Client: The target is a DUF4325 domain-containing protein from Pedobacter kyungheensis: MDMRFTITVSLQGPGEKKTTYGRFCIGDDKNIAMEIFSRLSGKPENDSGFALIMEFFEEVMGLPVPCGRLYCALGELKENIAFISKEIFRIANLENKDIAPLS

The starting nanobody is: QVQLQESGGGLVQPGGSLTLSCAASGYTSSIDVMGWFRQAPGKENEGVAAIDFRFGTITYADSVKGRFTISRDNAKDTVYLRMNSLKPEDTAIYYCASGGKVPGSPFRAWYWGQGTQVTVSS

Backbone model:
């Protein structure tokens, strides 16, 4: 069974339900996924009324099971998205490099 | 170790309701998430719902959204699955699962109950 890992980006206002704006599939390698999430900037707790939220999920038997949450400032969110995007691209490039056209 | 005991399964008609419960015992201080999984005859296991103990994040499988509700009792380490508008395709063995921290590891340890049968039959 392939396990998939995702990171979501959401916004929640005071008294509002959370609205998810983005979802990154960051592969099925648990060590790589955990490393990516551990490198993100943010706080474990929210003490304001508005929240930019990044959440980490492990897909277990088709169900996204919550693993972690960070509350981000806007600048942190920007840097985190850039970092995730670079890591996804790096992983995809490594996998393609292992499949040589001359095989 | 964590031990999980499910209860509340049974036979119900389509459109009916059941509430499952799962009580955790043992090393429960390590638990940070609990959930429900199910296996229908001849099918692979599938996740149904999960609740995070730290942030209260709840997730559902698309097939049960709007019909099933997971909740955690104020009594510690017990979760419920209220199942409404049951369909024959909900027939399965339902398993409770808990996930928690392993000291010295970023990974979760998963523990599973023995399962409770839910049968939806006209």
């Amino acid at each position: 069974m392939d396990m998939r890992f995702t990171i979501t980006v959401s916004l929640q206002g005071p008294g509002e339900k959370k609205t998810t704006y983005g979802r990154f599939c960051i592969g099925d390698d648990k060590n790589i996924a955990m490393e990516i999430f551990s490198r993100l900037s943010g706080k474990p707790e929210n003490d304001s009324g508005f929240a930019l939220i990044m959440e980490f999920f492990e897909e277990v038997m088709g169900l996204p099971v919550p693993c972690g949450r960070l509350y981000c400032a806007l600048g942190e969110l920007k840097e985190n998205i850039a970092f995730i995007s670079k890591e996804i691209f790096r992983i995809a490039n490594l996998e393609n490099k292992d499949i040589a056209p001359l095989s | 170790q964590v031990q999980l005991q499910e209860s509340g399964g049974g036979l119900v008609q389509p459109g009916g309701s059941l509430t499952l419960s799962c009580a955790a015992s043992g090393y429960t201080s390590s638990i940070d998430v609990m959930g429900w999984f199910r296996q229908a005859p001849g099918k692979e296991n599938e996740g149904v719902a999960a609740i995070d103990f730290r942030f209260g994040t709840i997730t559902y499988a698309d097939s049960v959204k709007g019909r099933f509700t997971i909740s955690r009792d104020n009594a510690k380490d017990t979760v419920y699955l209220r199942m409404n508008s049951l369909k024959p395709e909900d027939t399965a063995i339902y398993y409770c699962a808990s996930g928690g921290k392993v000291p010295g590891s970023p990974f979760r340890a998963w523990y599973w109950g023995q399962g409770t049968q839910v049968t939806v039959s006209s």

Consultant: All structures and binding outcomes here are computed predictions, not laboratory measurements.

Client: The first mutant has Asp52Trp, Phe107Trp and Arg108Tyr. The old residues touch target Pro66, Lys30 and Cys67 respectively, and Arg108 also hydrogen-bonds to Pro66's backbone. What happens?

Consultant: It underperforms in silico. Both tryptophans reach more target residues, but Tyr108 loses the hydrogen bond. The added bulk may fit poorly.

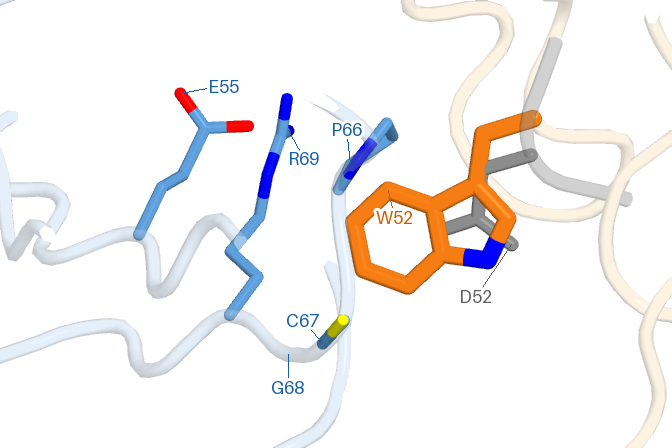
Asp52Trp is shown near target Pro66 and Arg69, with the old side chain gray, the new orange and target residues blue. Throughout, dashed lines are the polar contacts of just the one model drawn; only those that persist from model to model count as bonds in the text.

Client: What about Ala50Leu, Thr57Ser and Phe107Leu? Ala50 grazes target Leu63 and Pro66, and Phe107 meets target Lys30. Thr57 hydrogen-bonds to target Glu55 and Arg69 while resting against Phe57 and Pro66.

Consultant: This is predicted to diminish binding sharply. Both leucines gain contacts, but Ser57 loses the hydrogen bonds. Threonine's methyl probably holds its hydroxyl in position.

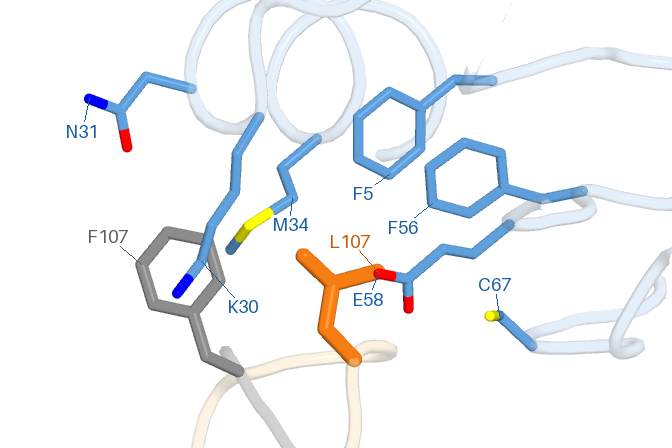
Phe107Leu is shown among target Phe5, Lys30, Met34 and Phe56.

Client: And Asp32Asn, Arg108Pro and Ala109Glu? Only Arg108 has steady contacts, with target Pro66 and Cys67.

Consultant: The mutant outperforms the start in silico and becomes the running best. No new residue makes steady contact, though binder Phe55 gains target Tyr71. Proline may stiffen CDR3, but no swap can be credited alone.

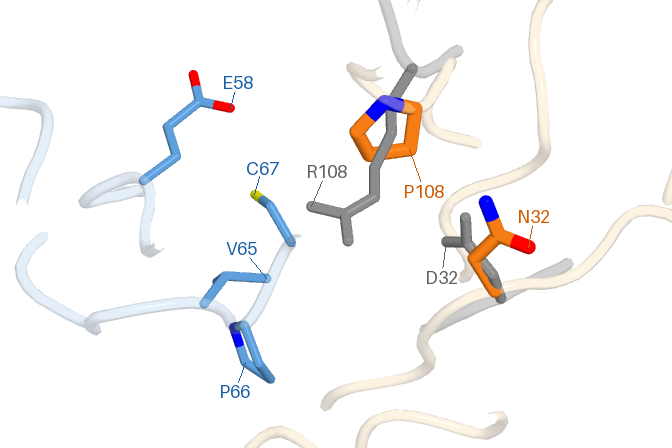
Arg108Pro and Asp32Asn appear with target Val65, Pro66 and Cys67.

Client: Binder Phe107 now nestles among target Phe5, Lys30, Met34 and Phe56. What does Phe107Ile do?

Consultant: Predicted binding is about the same, so the running best stays. Ile107 keeps only target Lys30, suggesting the ring's wider contacts are dispensable.

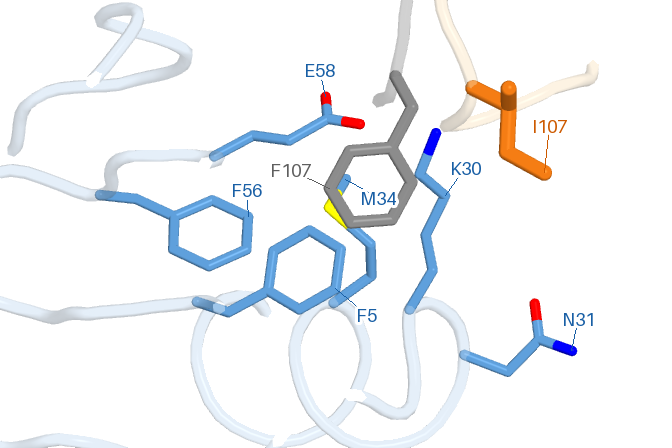
Phe107Ile faces target Phe5, Lys30, Met34 and Phe56.

Client: How about Asn32Asp, Asp52Ser and Lys101Asp? Only Asp52 steadily touches the target, at Pro66.

Consultant: These are predicted to diminish binding. Ser52 keeps that contact, while binder Phe55 loses target Tyr71, and target Arg69 hydrogen-bonds with Phe55's backbone instead of binder Thr57. CDR2 may settle less favorably.

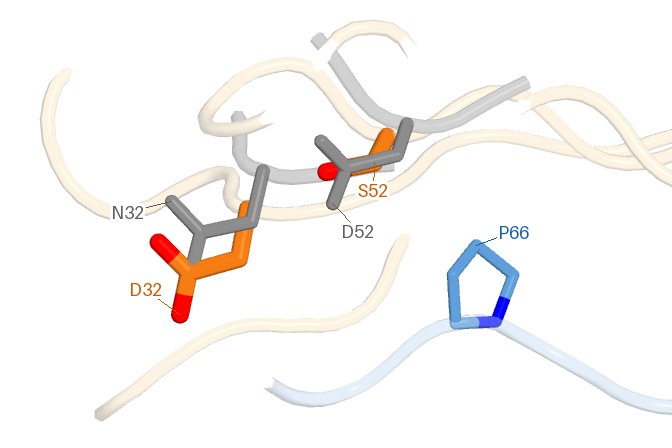
Asp52Ser and Asn32Asp appear with target Pro66.

Client: What of Asp52Thr, Arg54Pro and Phe55Glu? Asp52 meets target Pro66, Arg54 forms a salt bridge with target Glu45, and Phe55 lies against target Arg69 and Tyr71.

Consultant: The mutant underperforms badly in silico. Thr52 keeps its contact, but the bridge disappears and binder Glu55 only brushes target Arg69. An opposite charge seems a poor substitute for a ring there.

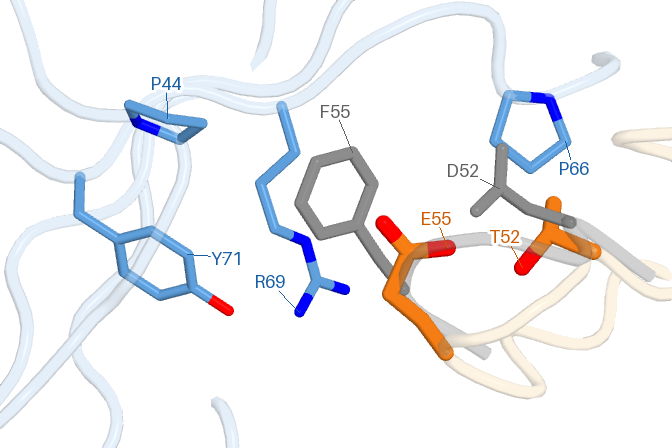
Phe55Glu and Asp52Thr are shown with target Pro66, Arg69 and Tyr71.

Client: And Phe53Leu, Arg54Asn and Phe107Leu? Phe53 has no steady partner, Arg54 pairs with target Glu45, and Phe107 covers the patch around target Met34.

Consultant: It roughly ties in silico and is not kept. Leu107 retains target Lys30 and Met34, while Leu53 and Asn54 make no lasting contact, so the salt bridge looks expendable.

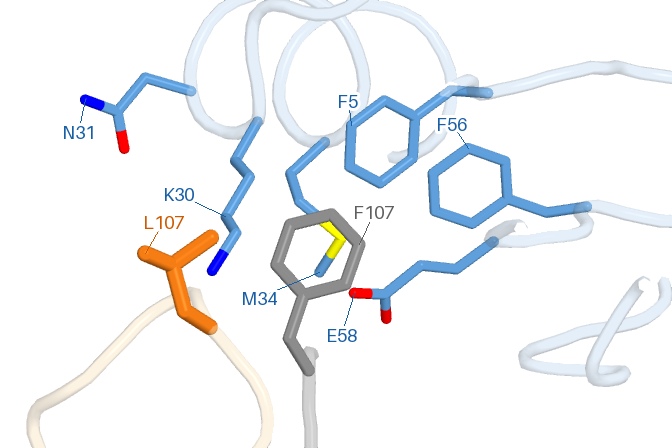
Phe107Leu sits by target Lys30 and Met34.

Client: What about Phe55Leu, Thr57Ser and Pro106Ile? Phe55 touches target Arg69 and Tyr71, Thr57 bonds to target Glu55 and Arg69, and Pro106 meets target Met34.

Consultant: They are predicted to diminish binding greatly. Leu55 loses target Tyr71, Ile106 only skims its partner, and Ser57 disengages. Again, a hydroxyl alone seems insufficient at 57.

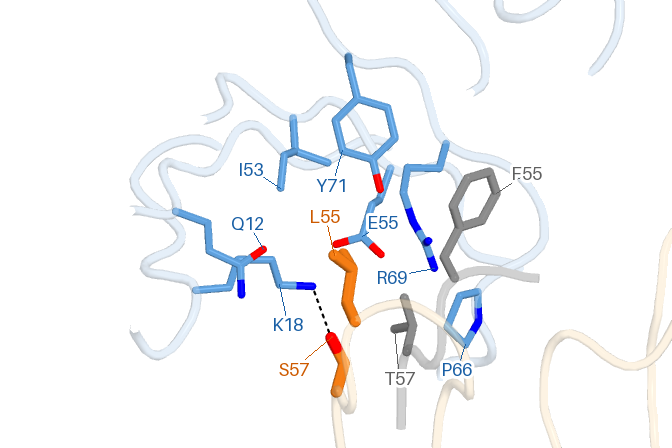
Thr57Ser and Phe55Leu appear with target Glu55, Arg69 and Tyr71.

Client: How do Val33Ser, Asp52Arg and Phe107Ile fare? The old residues contact target Val65, Pro66 and the Met34 patch respectively.

Consultant: In silico, they underperform by a wide margin. The nanobody docks differently, with Ser33 hydrogen-bonding to the backbone of target Gly62, Arg52 grazing that residue and Ile107 free. Polar side chains may suit the target's nonpolar Val65 and Pro66 poorly when they replace valine or add length.

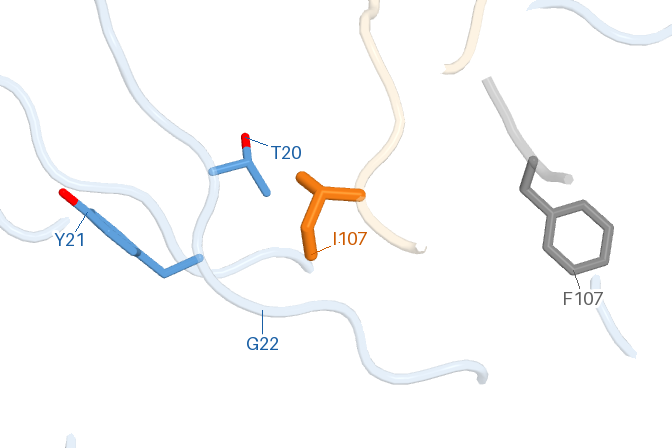
Phe107Ile is shown near target Thr20, Tyr21 and Gly22, with the old binder overlaid on the new pose.

Client: And Ala50Leu, Asp52Glu and Ser105Arg? Ala50 skims target Leu63, Val65 and Pro66, Asp52 meets that proline, and Ser105 grazes target Met34.

Consultant: This is predicted to diminish binding steeply. Leu50 presses against target Leu63 and Val65, Glu52 keeps its contact, and Arg105 finds no partner. The contacts don't explain so large a drop.

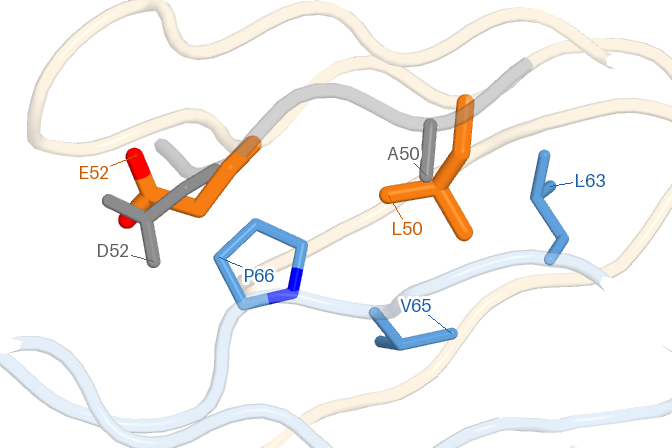
Ala50Leu and Asp52Glu face target Leu63, Val65 and Pro66.

Client: What of Ala50Val, Thr57Ile and Thr59Tyr? Ala50 has its light contacts and Thr57 its hydrogen bonds. Thr59 touches target Phe57 and bonds to the backbone of target Pro64.

Consultant: The mutant underperforms heavily in silico. Val50 and Tyr59 make nonpolar contacts, but both threonines' hydrogen bonds vanish. Extra hydrophobic surface apparently cannot replace them.

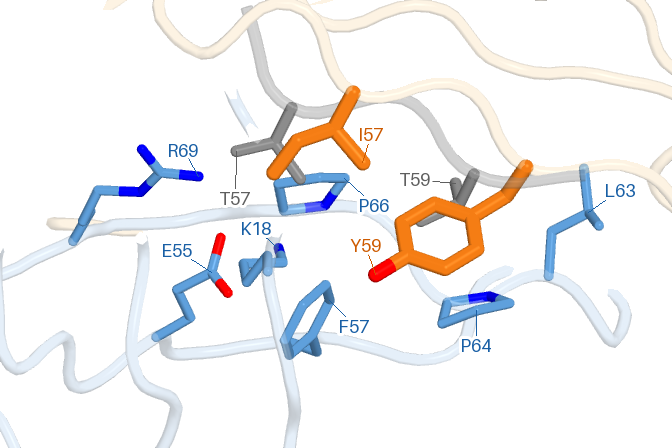
Thr59Tyr and Thr57Ile appear with target Glu55, Phe57, Pro64 and Arg69.

Client: What does Phe55Tyr do, where the ring lies against target Arg69 and Tyr71?

Consultant: It is predicted to boost binding and becomes the running best. Tyr55 keeps both contacts and hydrogen-bonds to the backbone of target Pro44, while binder Val33 gains target Pro66. The hydroxyl likely adds an anchor without disturbing the ring's fit.

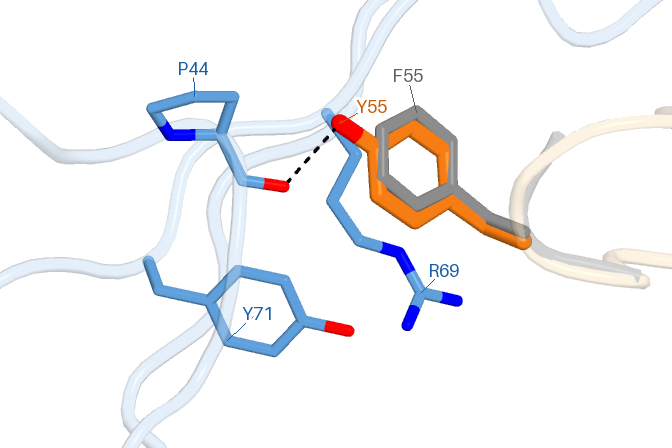
Phe55Tyr sits among target Pro44, Arg69 and Tyr71.

Client: And Val33Ile, Tyr55Phe and Thr57Gly? Val33 covers target Val65 and Pro66, Tyr55 bonds to target Pro44, and Thr57 to target Glu55 and Arg69.

Consultant: Together they underperform severely in silico. Ile33 keeps only target Pro66, Phe55 only target Arg69, and Gly57 nothing steady. Removing both hydroxyls probably loosens CDR2's hold.

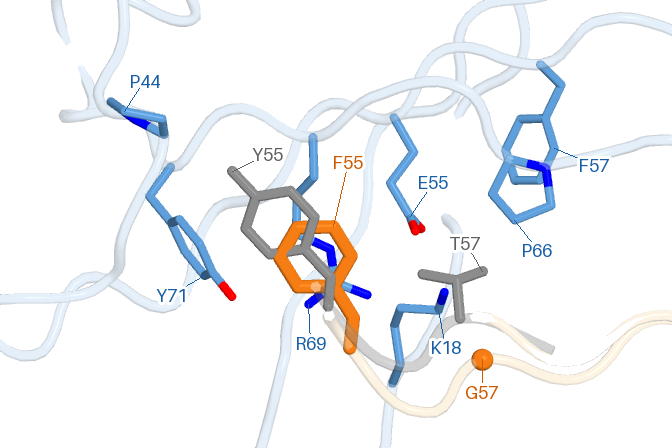
Tyr55Phe and Thr57Gly are shown with target Pro44, Glu55 and Arg69.

Client: How about Asp52Ile, Thr57Ala and Thr59Val? Asp52 touches target Pro66, and the threonines bond to target Glu55, Arg69 and Pro64.

Consultant: These swaps are predicted to diminish binding markedly. Ile52 and Val59 stay in contact, but Ala57 hardly reaches the target and the threonines' bonds are gone. Valine mimics threonine's shape, yet its side chain cannot hydrogen-bond, which may contribute.

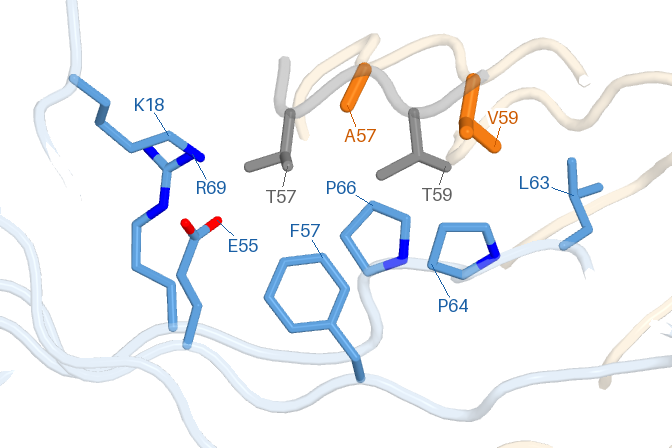
Thr59Val and Thr57Ala appear with target Glu55, Pro64 and Arg69.

Client: What about Val33Thr, Tyr55Lys and Thr57Glu? The old residues' partners include target Val65, Tyr71 and Glu55 respectively.

Consultant: The mutant greatly underperforms in silico. It binds in another modelled orientation, with Thr33 against target Gly62 and neither new charge engaged. In the old pose, Lys55 would face target Arg69 and Glu57 target Glu55, so repulsion is plausible.

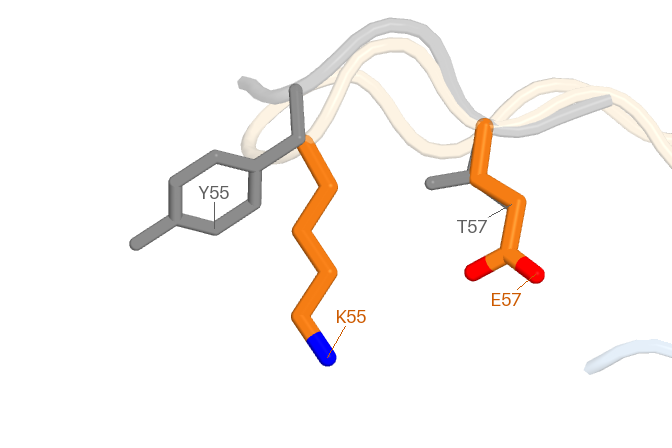
Thr57Glu and Tyr55Lys are shown with the old binder overlaid on the new pose.

Client: And Asp52Val, Arg54Phe and Thr59Phe, replacing partners of target Pro66, Glu45 and Pro64 respectively?

Consultant: They are predicted to diminish binding drastically. The nanobody cannot be placed reliably, so there are no contacts to explain why.

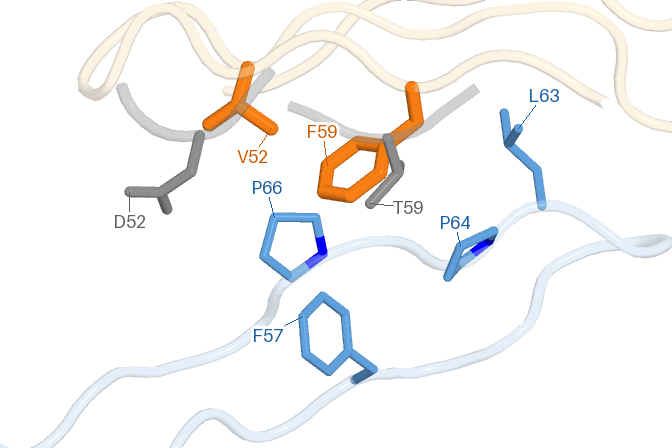
Thr59Phe and Asp52Val appear with target Phe57, Pro64 and Pro66.

Client: What does Asp52Pro do, at the contact with target Pro66?

Consultant: It underperforms strongly in silico. Pro52 keeps that contact, but the pose shifts, parting binder Arg54 from target Glu45 and binder Tyr55 from target Pro44 and Tyr71. Proline's restricted backbone may reshape CDR2.

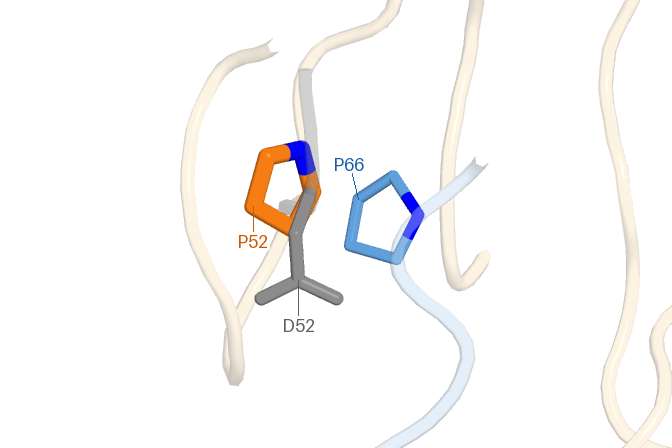
Asp52Pro sits beside target Pro66.

Client: How about Asp52Pro, Gly56Arg and Phe107Ile? Asp52 meets target Pro66, while neither Gly56 nor, in this running best, Phe107 has a steady partner.

Consultant: This mutant outperforms in silico and becomes the running best. Arg56 forms a salt bridge with target Glu16, Ile107 meets target Lys30 and Asn31, and Pro52 stays on target Pro66. Binder Tyr55 trades target Pro44 and Tyr71 for Pro66 and a bond to Cys67's backbone. Since Asp52Pro alone hurts and Phe107Ile is neutral in an earlier background, Arg56 may secure the reshaped loop, though no mutant isolates it.

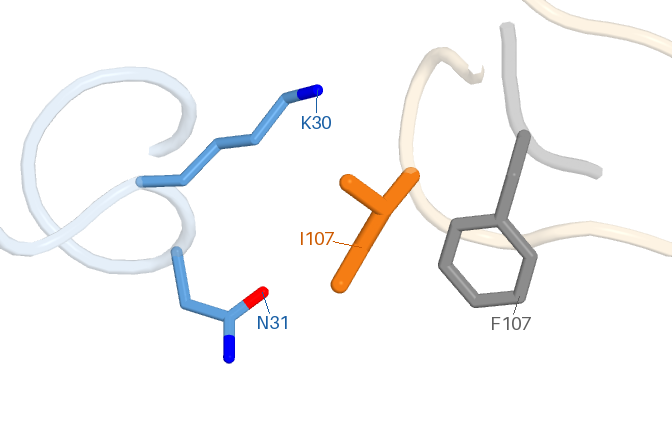
Phe107Ile is shown by target Lys30 and Asn31.

Client: And Tyr55Asp? Tyr55 now lies against target Pro66, Gly68 and Arg69, bonding to the backbones of target Cys67 and Gly68.

Consultant: It is predicted to diminish binding sharply. Asp55 gains a salt bridge with target Arg69 but loses the rest, suggesting that tyrosine's ring and reach matter more than charge pairing.

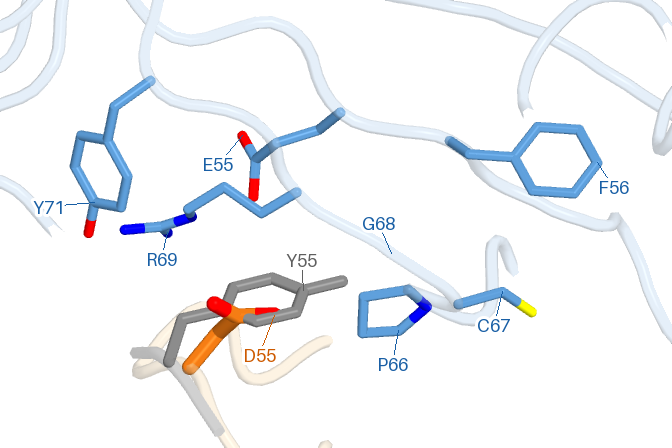
Tyr55Asp appears with target Pro66, Cys67, Gly68 and Arg69.

Client: Which design is best overall?

Consultant: The one carrying Asp32Asn, Asp52Pro, Phe55Tyr, Gly56Arg, Phe107Ile, Arg108Pro and Ala109Glu. It far outperforms the start in silico, with a confidently predicted interface: QVQLQESGGGLVQPGGSLTLSCAASGYTSSINVMGWFRQAPGKENEGVAAIPFRYRTITYADSVKGRFTISRDNAKDTVYLRMNSLKPEDTAIYYCASGGKVPGSPIPEWYWGQGTQVTVSS

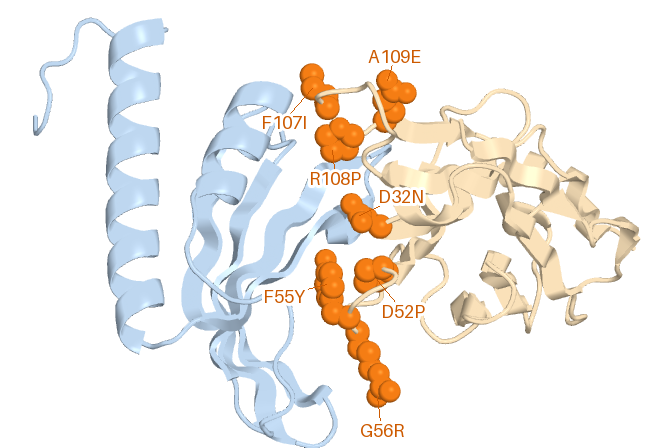
The final complex shows the target in pale blue and the binder in pale orange, with changed side chains as orange spheres.

Client: What does this target want from a binder?

Consultant: The predictions favor a CDR2 that combines close packing with hydrogen bonds: tyrosine at 55 against target Pro66 to Arg69, threonine at 57 bonding to target Lys18, Glu55 and Arg69, and threonine at 59 on target Pro64's backbone. Proline at 52 is favored only alongside Ile107 and Arg56, which reaches target Glu16.

Binder Val33, Phe37, Trp110 and Trp112 give nonpolar cover to target Val60, Met61 and Val65, though those three aromatics are never varied. Position 107 appears to tolerate several hydrophobic side chains.

The predictions disfavor charge at 55, replacing either threonine, enlarging Ala50 and making position 33 polar. Of these, only aspartate at 55 is tested alone, so the other cautions are inferences from combined swaps.